# Editing a nanobody against a Hyphomicrobiales amidohydrolase

The starting design was a 124-residue nanobody (VHH) that could not be placed reliably on its target, an amidohydrolase from Hyphomicrobiales. All structures and binding effects described here were computed rather than measured.

Target sequence: MADTSARLFNCCTGHAAPDWKQFERLELAGCMDDPSEPGHTLGLLPAFKAKFFTIYGRFPEPDGTCEAITDVFYPLEALEVAAELALLSGLPVIVHPSLADC

Starting design: QVQLVESGGGLVQAGGSLRLSCAASGRTSSILAMGWFRRAPGKEREFVATILPSNGSTFYTDSVKGRFTISRDHAKNTVSLQMNSLRPEDTAVYYCAALPLVVEAGLLILILYWGQGTRVTVSA

Folding the sequences together gives this model.
């Protein structure tokens, strides 16, 4: 049984909630590890190619980068986790189109 | 289009209990989560509790754990918040929230919808 902090925040330091005020929105995308660059992740994959799904916090412009919050193995579970993080943070979540087919 | 209507607020003495209810109507089939937030006087709205419709999982802010219980009646699209052992610091307007998956400006988005709020006052 996975605990709540590991489920919601496994990419965050100490599996603790981040400071939600730093982000303008959340995003959910399918991902895989980059086989050509160890330690890097390929994102924005269609669901049938993805090895996992990540919820990200998106920094506002001009930074525009993102920070991974949690990785989830199954697409329907990923939607549930995204919904819970949206409620906790009060932020909208962009669900990338590949997950619309799930 | 989701409409949320809260009820059950009122005045209660510290140590007392209240049960809030929220009814969802409209396009409720896409709602992935429902929950409660509150806004105390002079403060920002804060998360209180959530329940996921698909599996019934619940999550609470630390200050209400063990005192508040969120529950759902799937057949009636209602969510309730049983508030026990109330304290003066629980005084707030309580808002029901729902999180449908919608298409907005060509994007697939989870956006919060809010009810009008119901006032809870806990007297010392």
């Amino acid at each position: 049984m996975a605990d709540t902090s590991a489920r919601l925040f496994n990419c965050c330091t100490g599996h603790a909630a981040p400071d939600w005020k730093q982000f303008e929105r959340l995003e959910l995308a399918g991902c895989m590890d980059d086989p050509s660059e160890p330690g890097h992740t390929l994102g924005l994959l269609p669901a049938f190619k993805a090895k996992f799904f990540t919820i990200y916090g998106r920094f506002p412009e001009p930074d525009g980068t993102c920070e991974a919050i949690t990785d989830v193995f199954y697409p329907l579970e990923a939607l549930e986790v995204a919904a819970e993080l949206a409620l906790l943070s009060g932020l909208p979540v962009i669900v990338h189109p590949s997950l619309a087919d799930c | 289009q989701v409409q949320l209507v809260e009820s059950g607020g009122g005045l209660v003495q510290a140590g007392g209990s209240l049960r809030l209810s929220c009814a969802a109507s409209g396009r409720t089939s896409s709602i992935l989560a429902m929950g409660w937030f509150r806004r105390a006087p002079g403060k920002e709205r804060e998360f209180v509790a959530t329940i996921l419709p698909s599996n019934g999982s619940t999550f609470y802010t630390d200050s209400v754990k063990g005192r508040f219980t969120i529950s759902r009646d799937h057949a009636k699209n209602t969510v309730s918040l049983q508030m026990n052992s109330l304290r003066p610091e629980d005084t707030a307007v309580y808002y029901c929230a729902a999180l449908p998956l919608v298409v907005e400006a060509g994007l697939l988005i989870l956006i919060l919808y809010w009810g009008q709020g119901t006032r809870v006052t806990v007297s010392a």

Numbering runs sequentially along each chain and follows no antibody scheme. Target residues are marked as such, and all others belong to the nanobody. Each mutant was built on and compared with the reference, the best design up to that point.

## CDR2, CDR1 and the target helices

S57R, in CDR2, raised predicted affinity and became the reference. The nanobody now had a defined position, with R57 lying against target R7. Two positive charges so close would ordinarily repel, so this contact did not readily explain the gain.

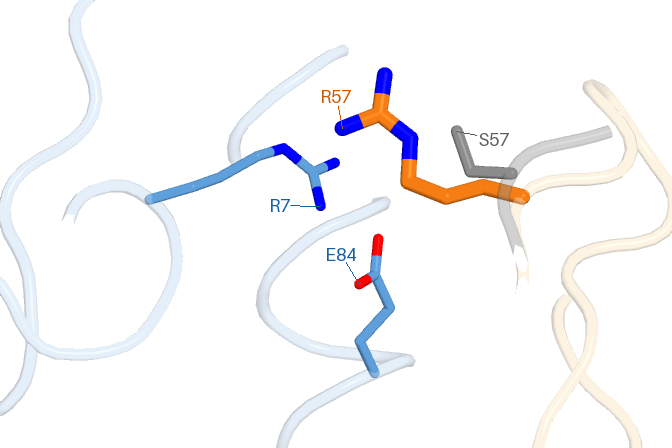
S57R with target R7 and E84, showing the old side chain in gray, the new one in orange and target residues in blue. Only one of the repeated predictions is pictured each time, with dashes for its possible hydrogen bonds; the description keeps to bonds found in a majority of the models.

With M34L/L52K, predicted affinity fell sharply. L52 had rested against target E80 and E84, while M34 grazed target L87. Although lysine might have paired with those glutamates, the mutant had no dependable placement, and neither edit could be singled out.

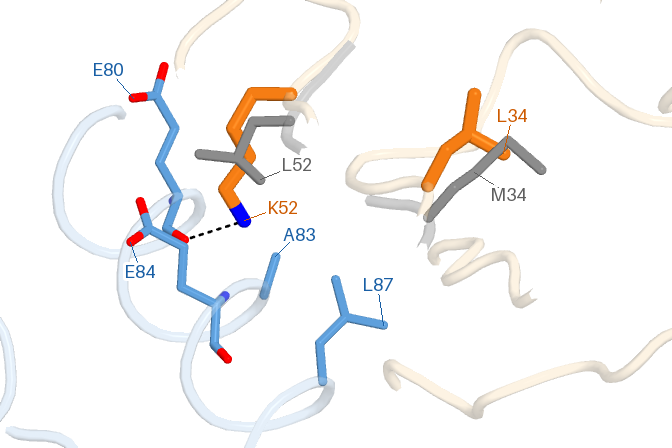
M34L/L52K with target E80, A83, E84 and L87.

L32Y, in CDR1, lowered predicted affinity. L32 had made a nonpolar contact with target L79, and with tyrosine the docking became uncertain. A rigid ring with a polar tip may have fitted this spot poorly.

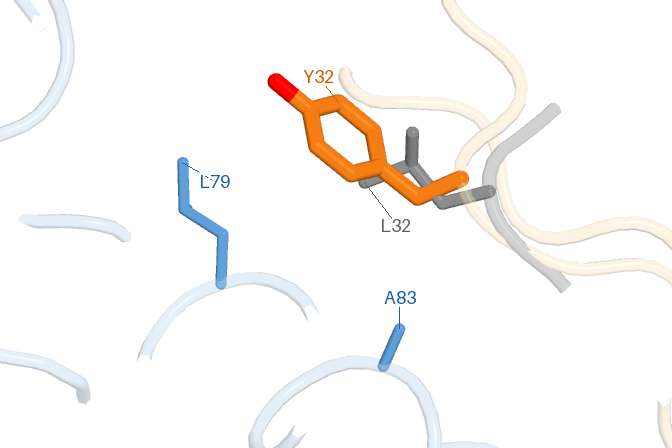
L32Y with target L79 and A83.

## CDR3 and the target strand

I109L/L112V brought a large fall in predicted affinity. I109 had only brushed target P92, V93 and I94, whereas L112 had packed against target L87 and G90. Shortening residue 112 perhaps removed useful packing, but the mutant gave no reliable complex in which to check.

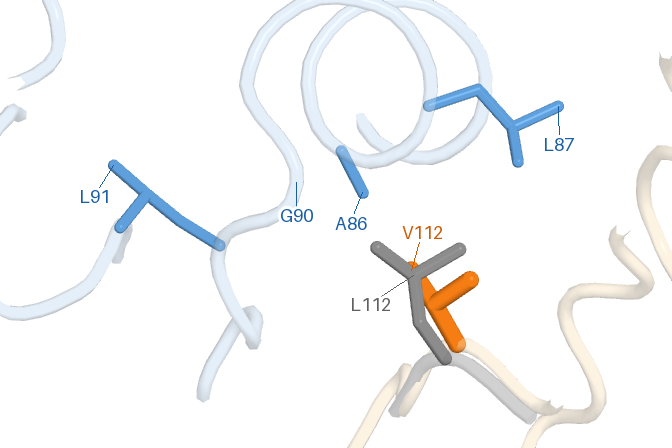
L112V with target A86, L87, G90 and L91.

For L110W/I111V, predicted affinity also fell steeply, and the binding mode was unresolved. L110 had sat against target A82, A83 and V93, sharing a backbone hydrogen bond with that valine. I111 had merely skimmed target P92, making the bulky tryptophan the likelier cause.

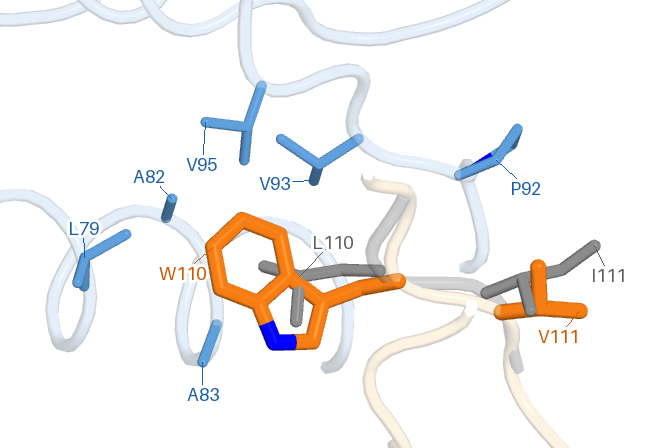
L110W/I111V with target L79, A82, A83, P92, V93 and V95.

## The central target helix and the loop beyond it

A33G/L52M produced a large rise in predicted affinity, and both edits were kept. Residue 33 went from packing against target L87 to hardly reaching it, while residue 52 shifted from target E80 and E84 to target A83 and E84. Flexible methionine may have followed the helix surface better, or glycine may have let CDR1 settle differently.

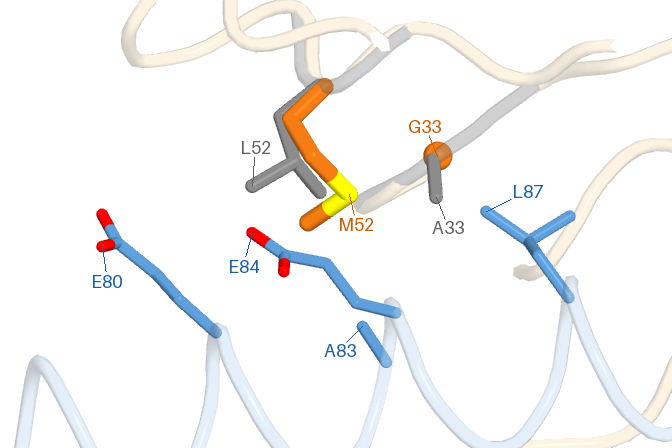
A33G/L52M with target E80, A83, E84 and L87.

After L110F/L112F, predicted affinity fell far below the reference. F110 added target L79 to its contacts, and F112 extended from target G90 to target A86, L87 and L91. However, L32, F59 and I111 lost their packing against target L79, T4 and P92, respectively. The rings may have shifted the fit, though the contacts did not establish why the fall was so large.

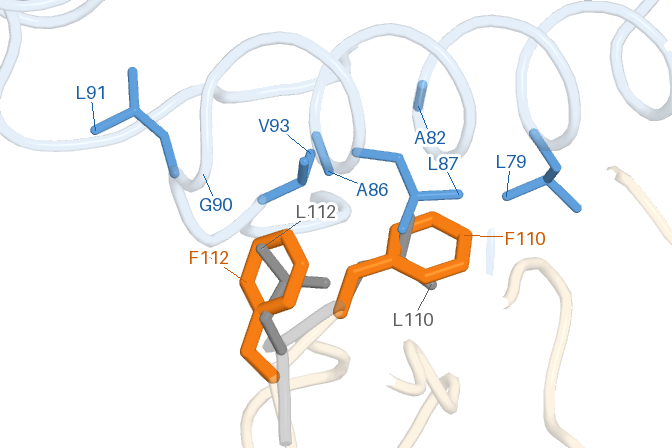
L110F/L112F with target L79, A82, A86, L87, G90, L91 and V93.

Predicted affinity rose with P53V/L112F, which became the reference. F112 again covered target A86, L87, G90 and L91, and M52 gained target L87. The F59 and I111 contacts with target T4 and P92 again disappeared, as did a hydrogen bond from N55 to target E80. A broad ring plausibly suited the nonpolar end of the helix. Residue 53 had no lasting contact before or after, but replacing proline could have relaxed CDR2, so the credit stayed with the pair.

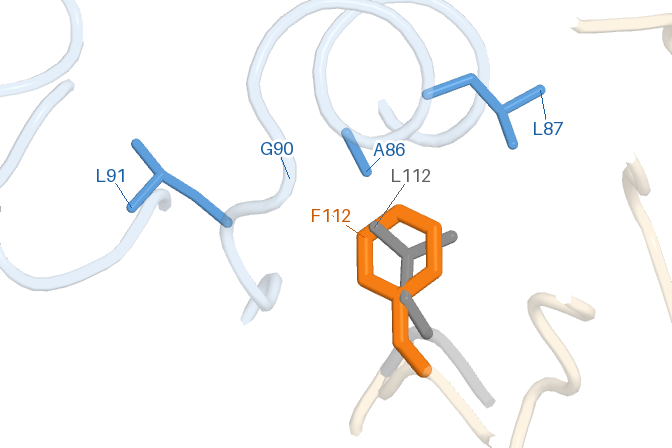
L112F with target A86, L87, G90 and L91.

## Along CDR3

V102I left predicted affinity about the same and was not kept. Neither side chain steadily touched the target, which probably made the extra carbon unimportant. Elsewhere, R57 stopped packing against target R7.

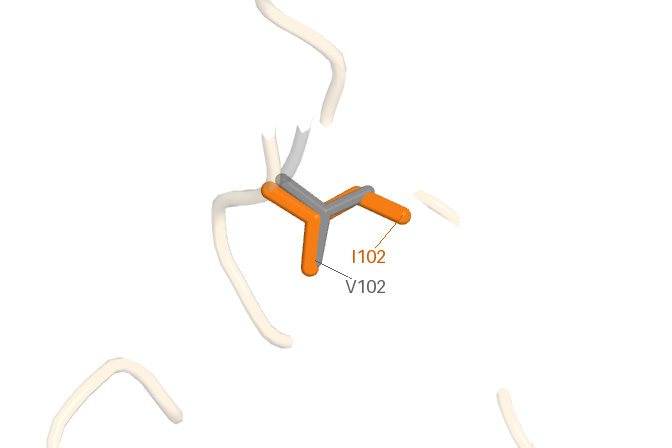
V102I, with no target residue near enough to draw.

Predicted affinity held level with L101R, so the reference stayed. Leucine had grazed target L79 and V95, and arginine grazed target L79 and C102, suggesting a peripheral position with room for a charge. T50 gained a hydrogen bond to the backbone of target L87, and L110 replaced L32 against target L79. R57 again left target R7.

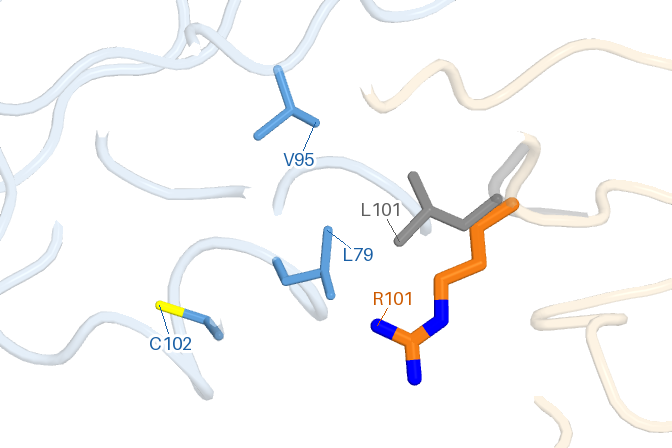
L101R with target L79, V95 and C102.

L110F/I111E made no appreciable difference to predicted affinity and was set aside. F110 preserved leucine's packing and backbone bond and added target V95, while residue 111 remained without a stable partner. Hydrogen bonds gained by T50 and N55 may have offset packing lost by L32 and R57.

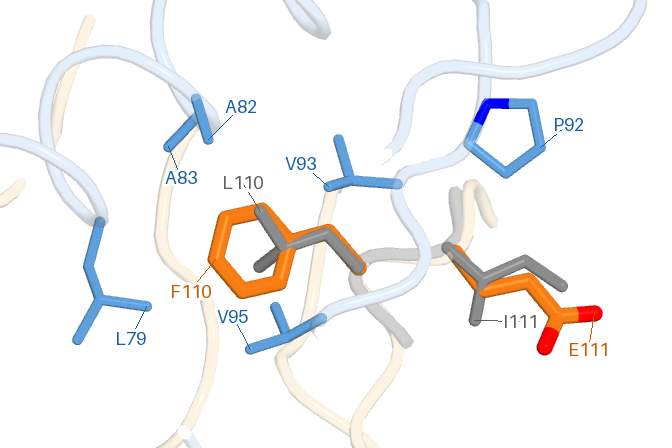
L110F/I111E with target L79, A82, A83, P92, V93 and V95.

On introducing L99W, predicted affinity fell heavily. L99 had nestled against target A83, A86 and L87, and the mutant could not be docked with confidence. Tryptophan was probably too large for this nonpolar patch on the helix.

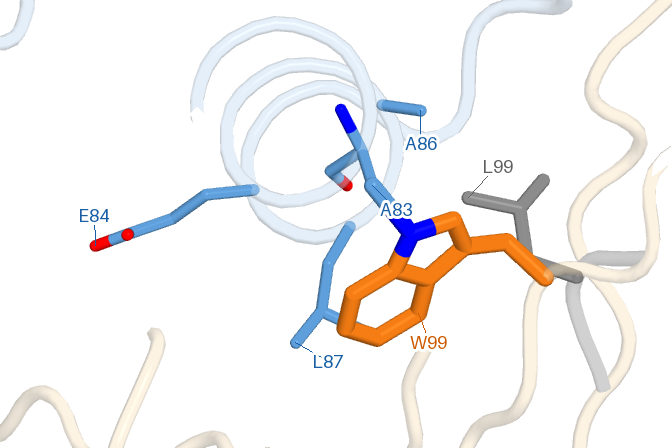
L99W with target A83, E84, A86 and L87.

L101R/L110F roughly matched the reference in predicted affinity and was not adopted. Residue 101 lost its faint contacts, and F110 again added target V95. F37 reached target S89 and T50 bonded to target L87, while L32 and R57 lost packing. F110 had now twice been tolerated alongside F112, so the earlier fall could not reflect a simple incompatibility between the rings.

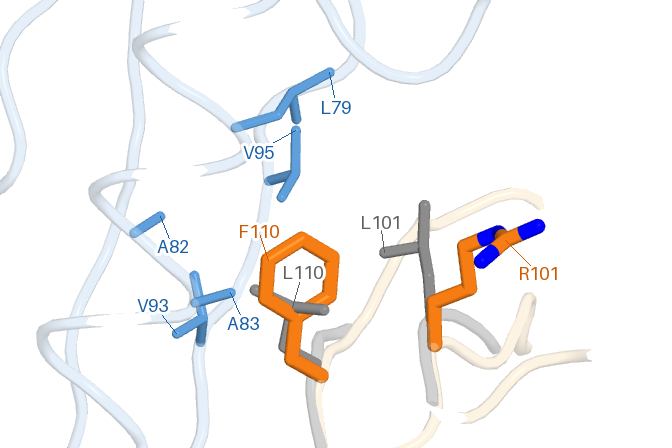
L101R/L110F with target L79, A82, A83, V93 and V95.

## The three loops across helix and strand

With I51W, predicted affinity was essentially unchanged, and isoleucine stayed. Both side chains only brushed target L87. New contacts elsewhere, E44 against target K21 and a hydrogen bond from N55 to target E84, brought no evident benefit.

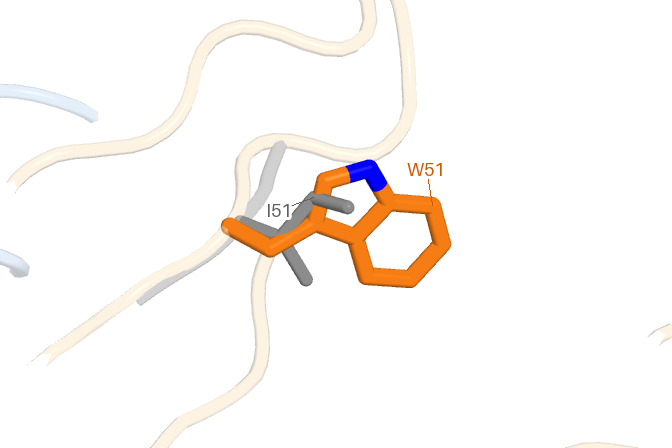
I51W, with no target residue near enough to draw.

A105G/I109T neither raised nor lowered predicted affinity noticeably and was dropped. Residue 105 had no persistent contact in either form, and T109 skimmed target V93 as isoleucine had. R57 lost target R7, a contact that seemed dispensable.

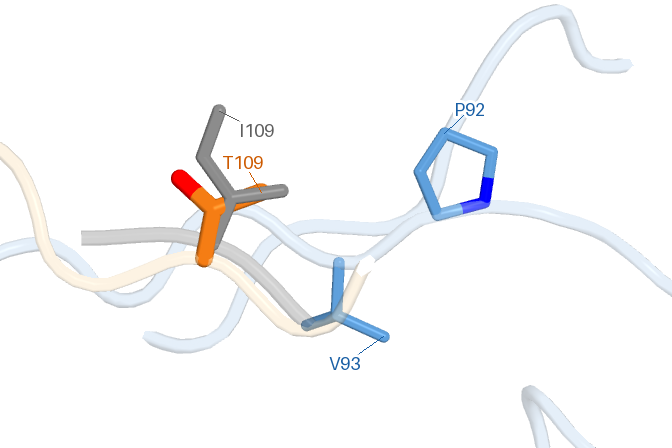
I109T with target P92 and V93.

Predicted affinity fell with L32V/M34Y. The shorter V32 kept target A83 but lost target L79, and Y34, like methionine, scarcely reached target L87. M52 also lost target L87, and R57 lost target R7. Neutral mutants had shed the same L32 contact, so that loss alone was an incomplete explanation.

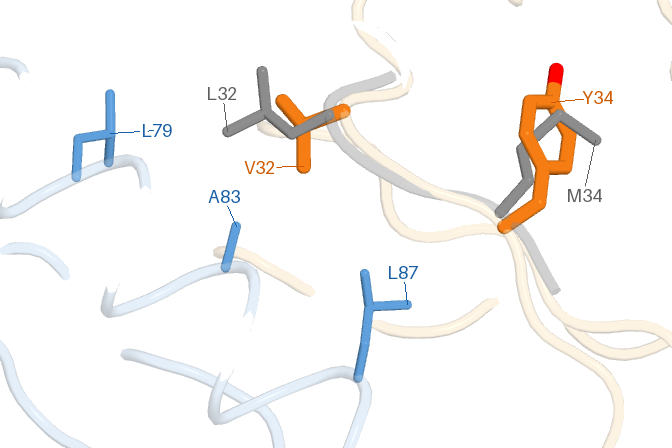
L32V/M34Y with target L79, A83 and L87.

M52R/I109L caused a steep fall in predicted affinity. R52 formed salt bridges with target E80 and E84 and a hydrogen bond to the former's backbone, but gave up methionine's packing against target A83. Residue 109 moved from brushing target V93 to resting on target I94, while L32 and R57 lost packing. Stripping water from the charges may have cost more than the bridges returned, although I109L could not be excluded.

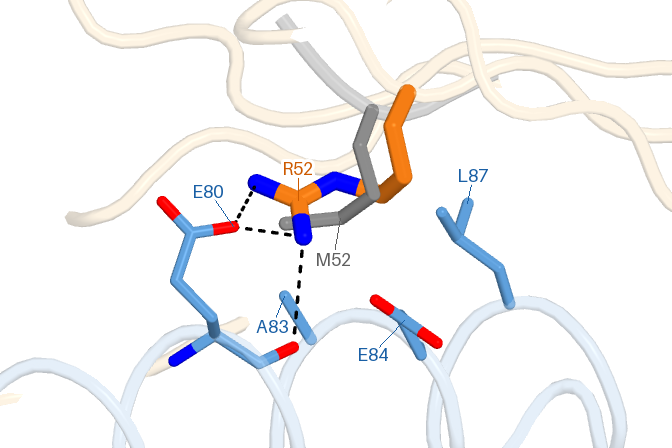
M52R with target E80, A83, E84 and L87.

For L32M/I109V, predicted affinity stayed about level, and the reference was retained. M32 covered target L79 and A83 as leucine had, consistent with their similar size and hydrophobicity. V109 settled against target I94, and E44 met target K21.

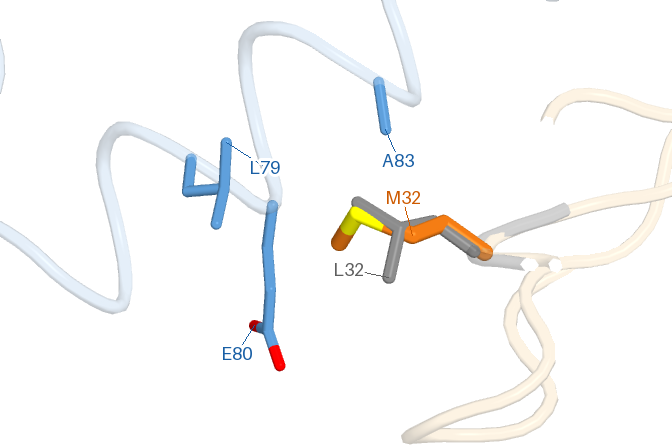
L32M with target L79, E80 and A83.

L110W on its own lowered predicted affinity greatly. Tryptophan kept leucine's contacts and added target L79 and V95, and F37, T50 and N55 gained contacts too. However, L32 lost target L79, and both M52's packing and S54's hydrogen bond with target E80 vanished. The large ring may have pushed CDR1 and CDR2 out of position on the helix.

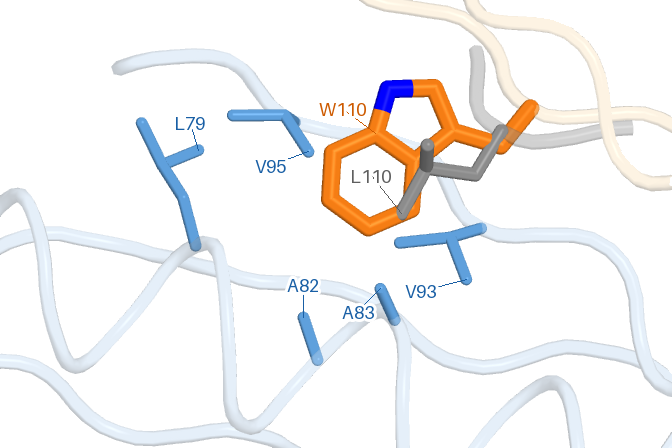
L110W with target L79, A82, A83, V93 and V95.

## The whole interface

The best design carried A33G/L52M/P53V/S57R/L112F. Its predicted affinity had risen far above that of the start, and its interface was modelled with confidence.

Final design: QVQLVESGGGLVQAGGSLRLSCAASGRTSSILGMGWFRRAPGKEREFVATIMVSNGRTFYTDSVKGRFTISRDHAKNTVSLQMNSLRPEDTAVYYCAALPLVVEAGLLILIFYWGQGTRVTVSA

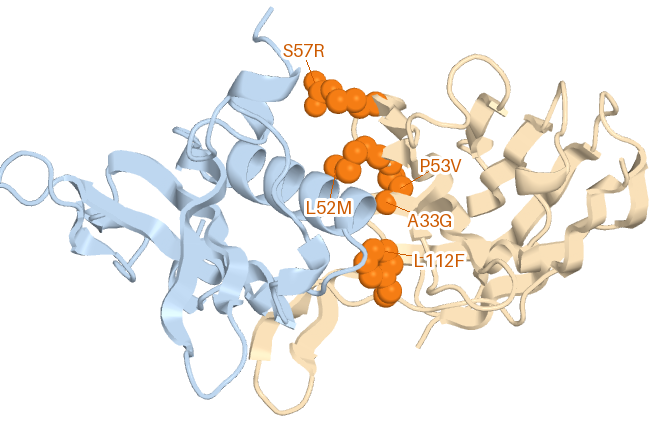
The final complex, with the target in pale blue, the binder in pale orange and side chains that differ from the start as orange spheres.

The predictions favor a binder that covers the nonpolar face of the helix from target L79 to L88. That calls for leucine or methionine at 32, methionine at 52 and leucine at 99, with T50 against target L87 and with F47 and F59 against target L88. Phenylalanine at 112 covers the helix end, joined at target G90 by F37. M52 and F112 were adopted together with G33 and V53, respectively, so their separate contributions are unknown.

Along the strand, the favored design pairs the backbones of L108 and L110 with target V95 and V93. Leucine suits position 110, where phenylalanine was tolerated only in some combinations. The helix's acidic side takes polar partners: S54 hydrogen-bonds to target E80, and R57 forms a salt bridge with target E84, a possible reason for its benefit.

The predictions argue against tryptophan at 99 or 110, tyrosine at 32 and, on the evidence of paired edits, a positive charge at 52. Leucine at 109 also appeared only in mutants that fared badly. Other changes at lightly engaged positions (51, 101, 102, 105, 109 and 111) offered no gain, and extra contacts alone did not ensure higher predicted affinity.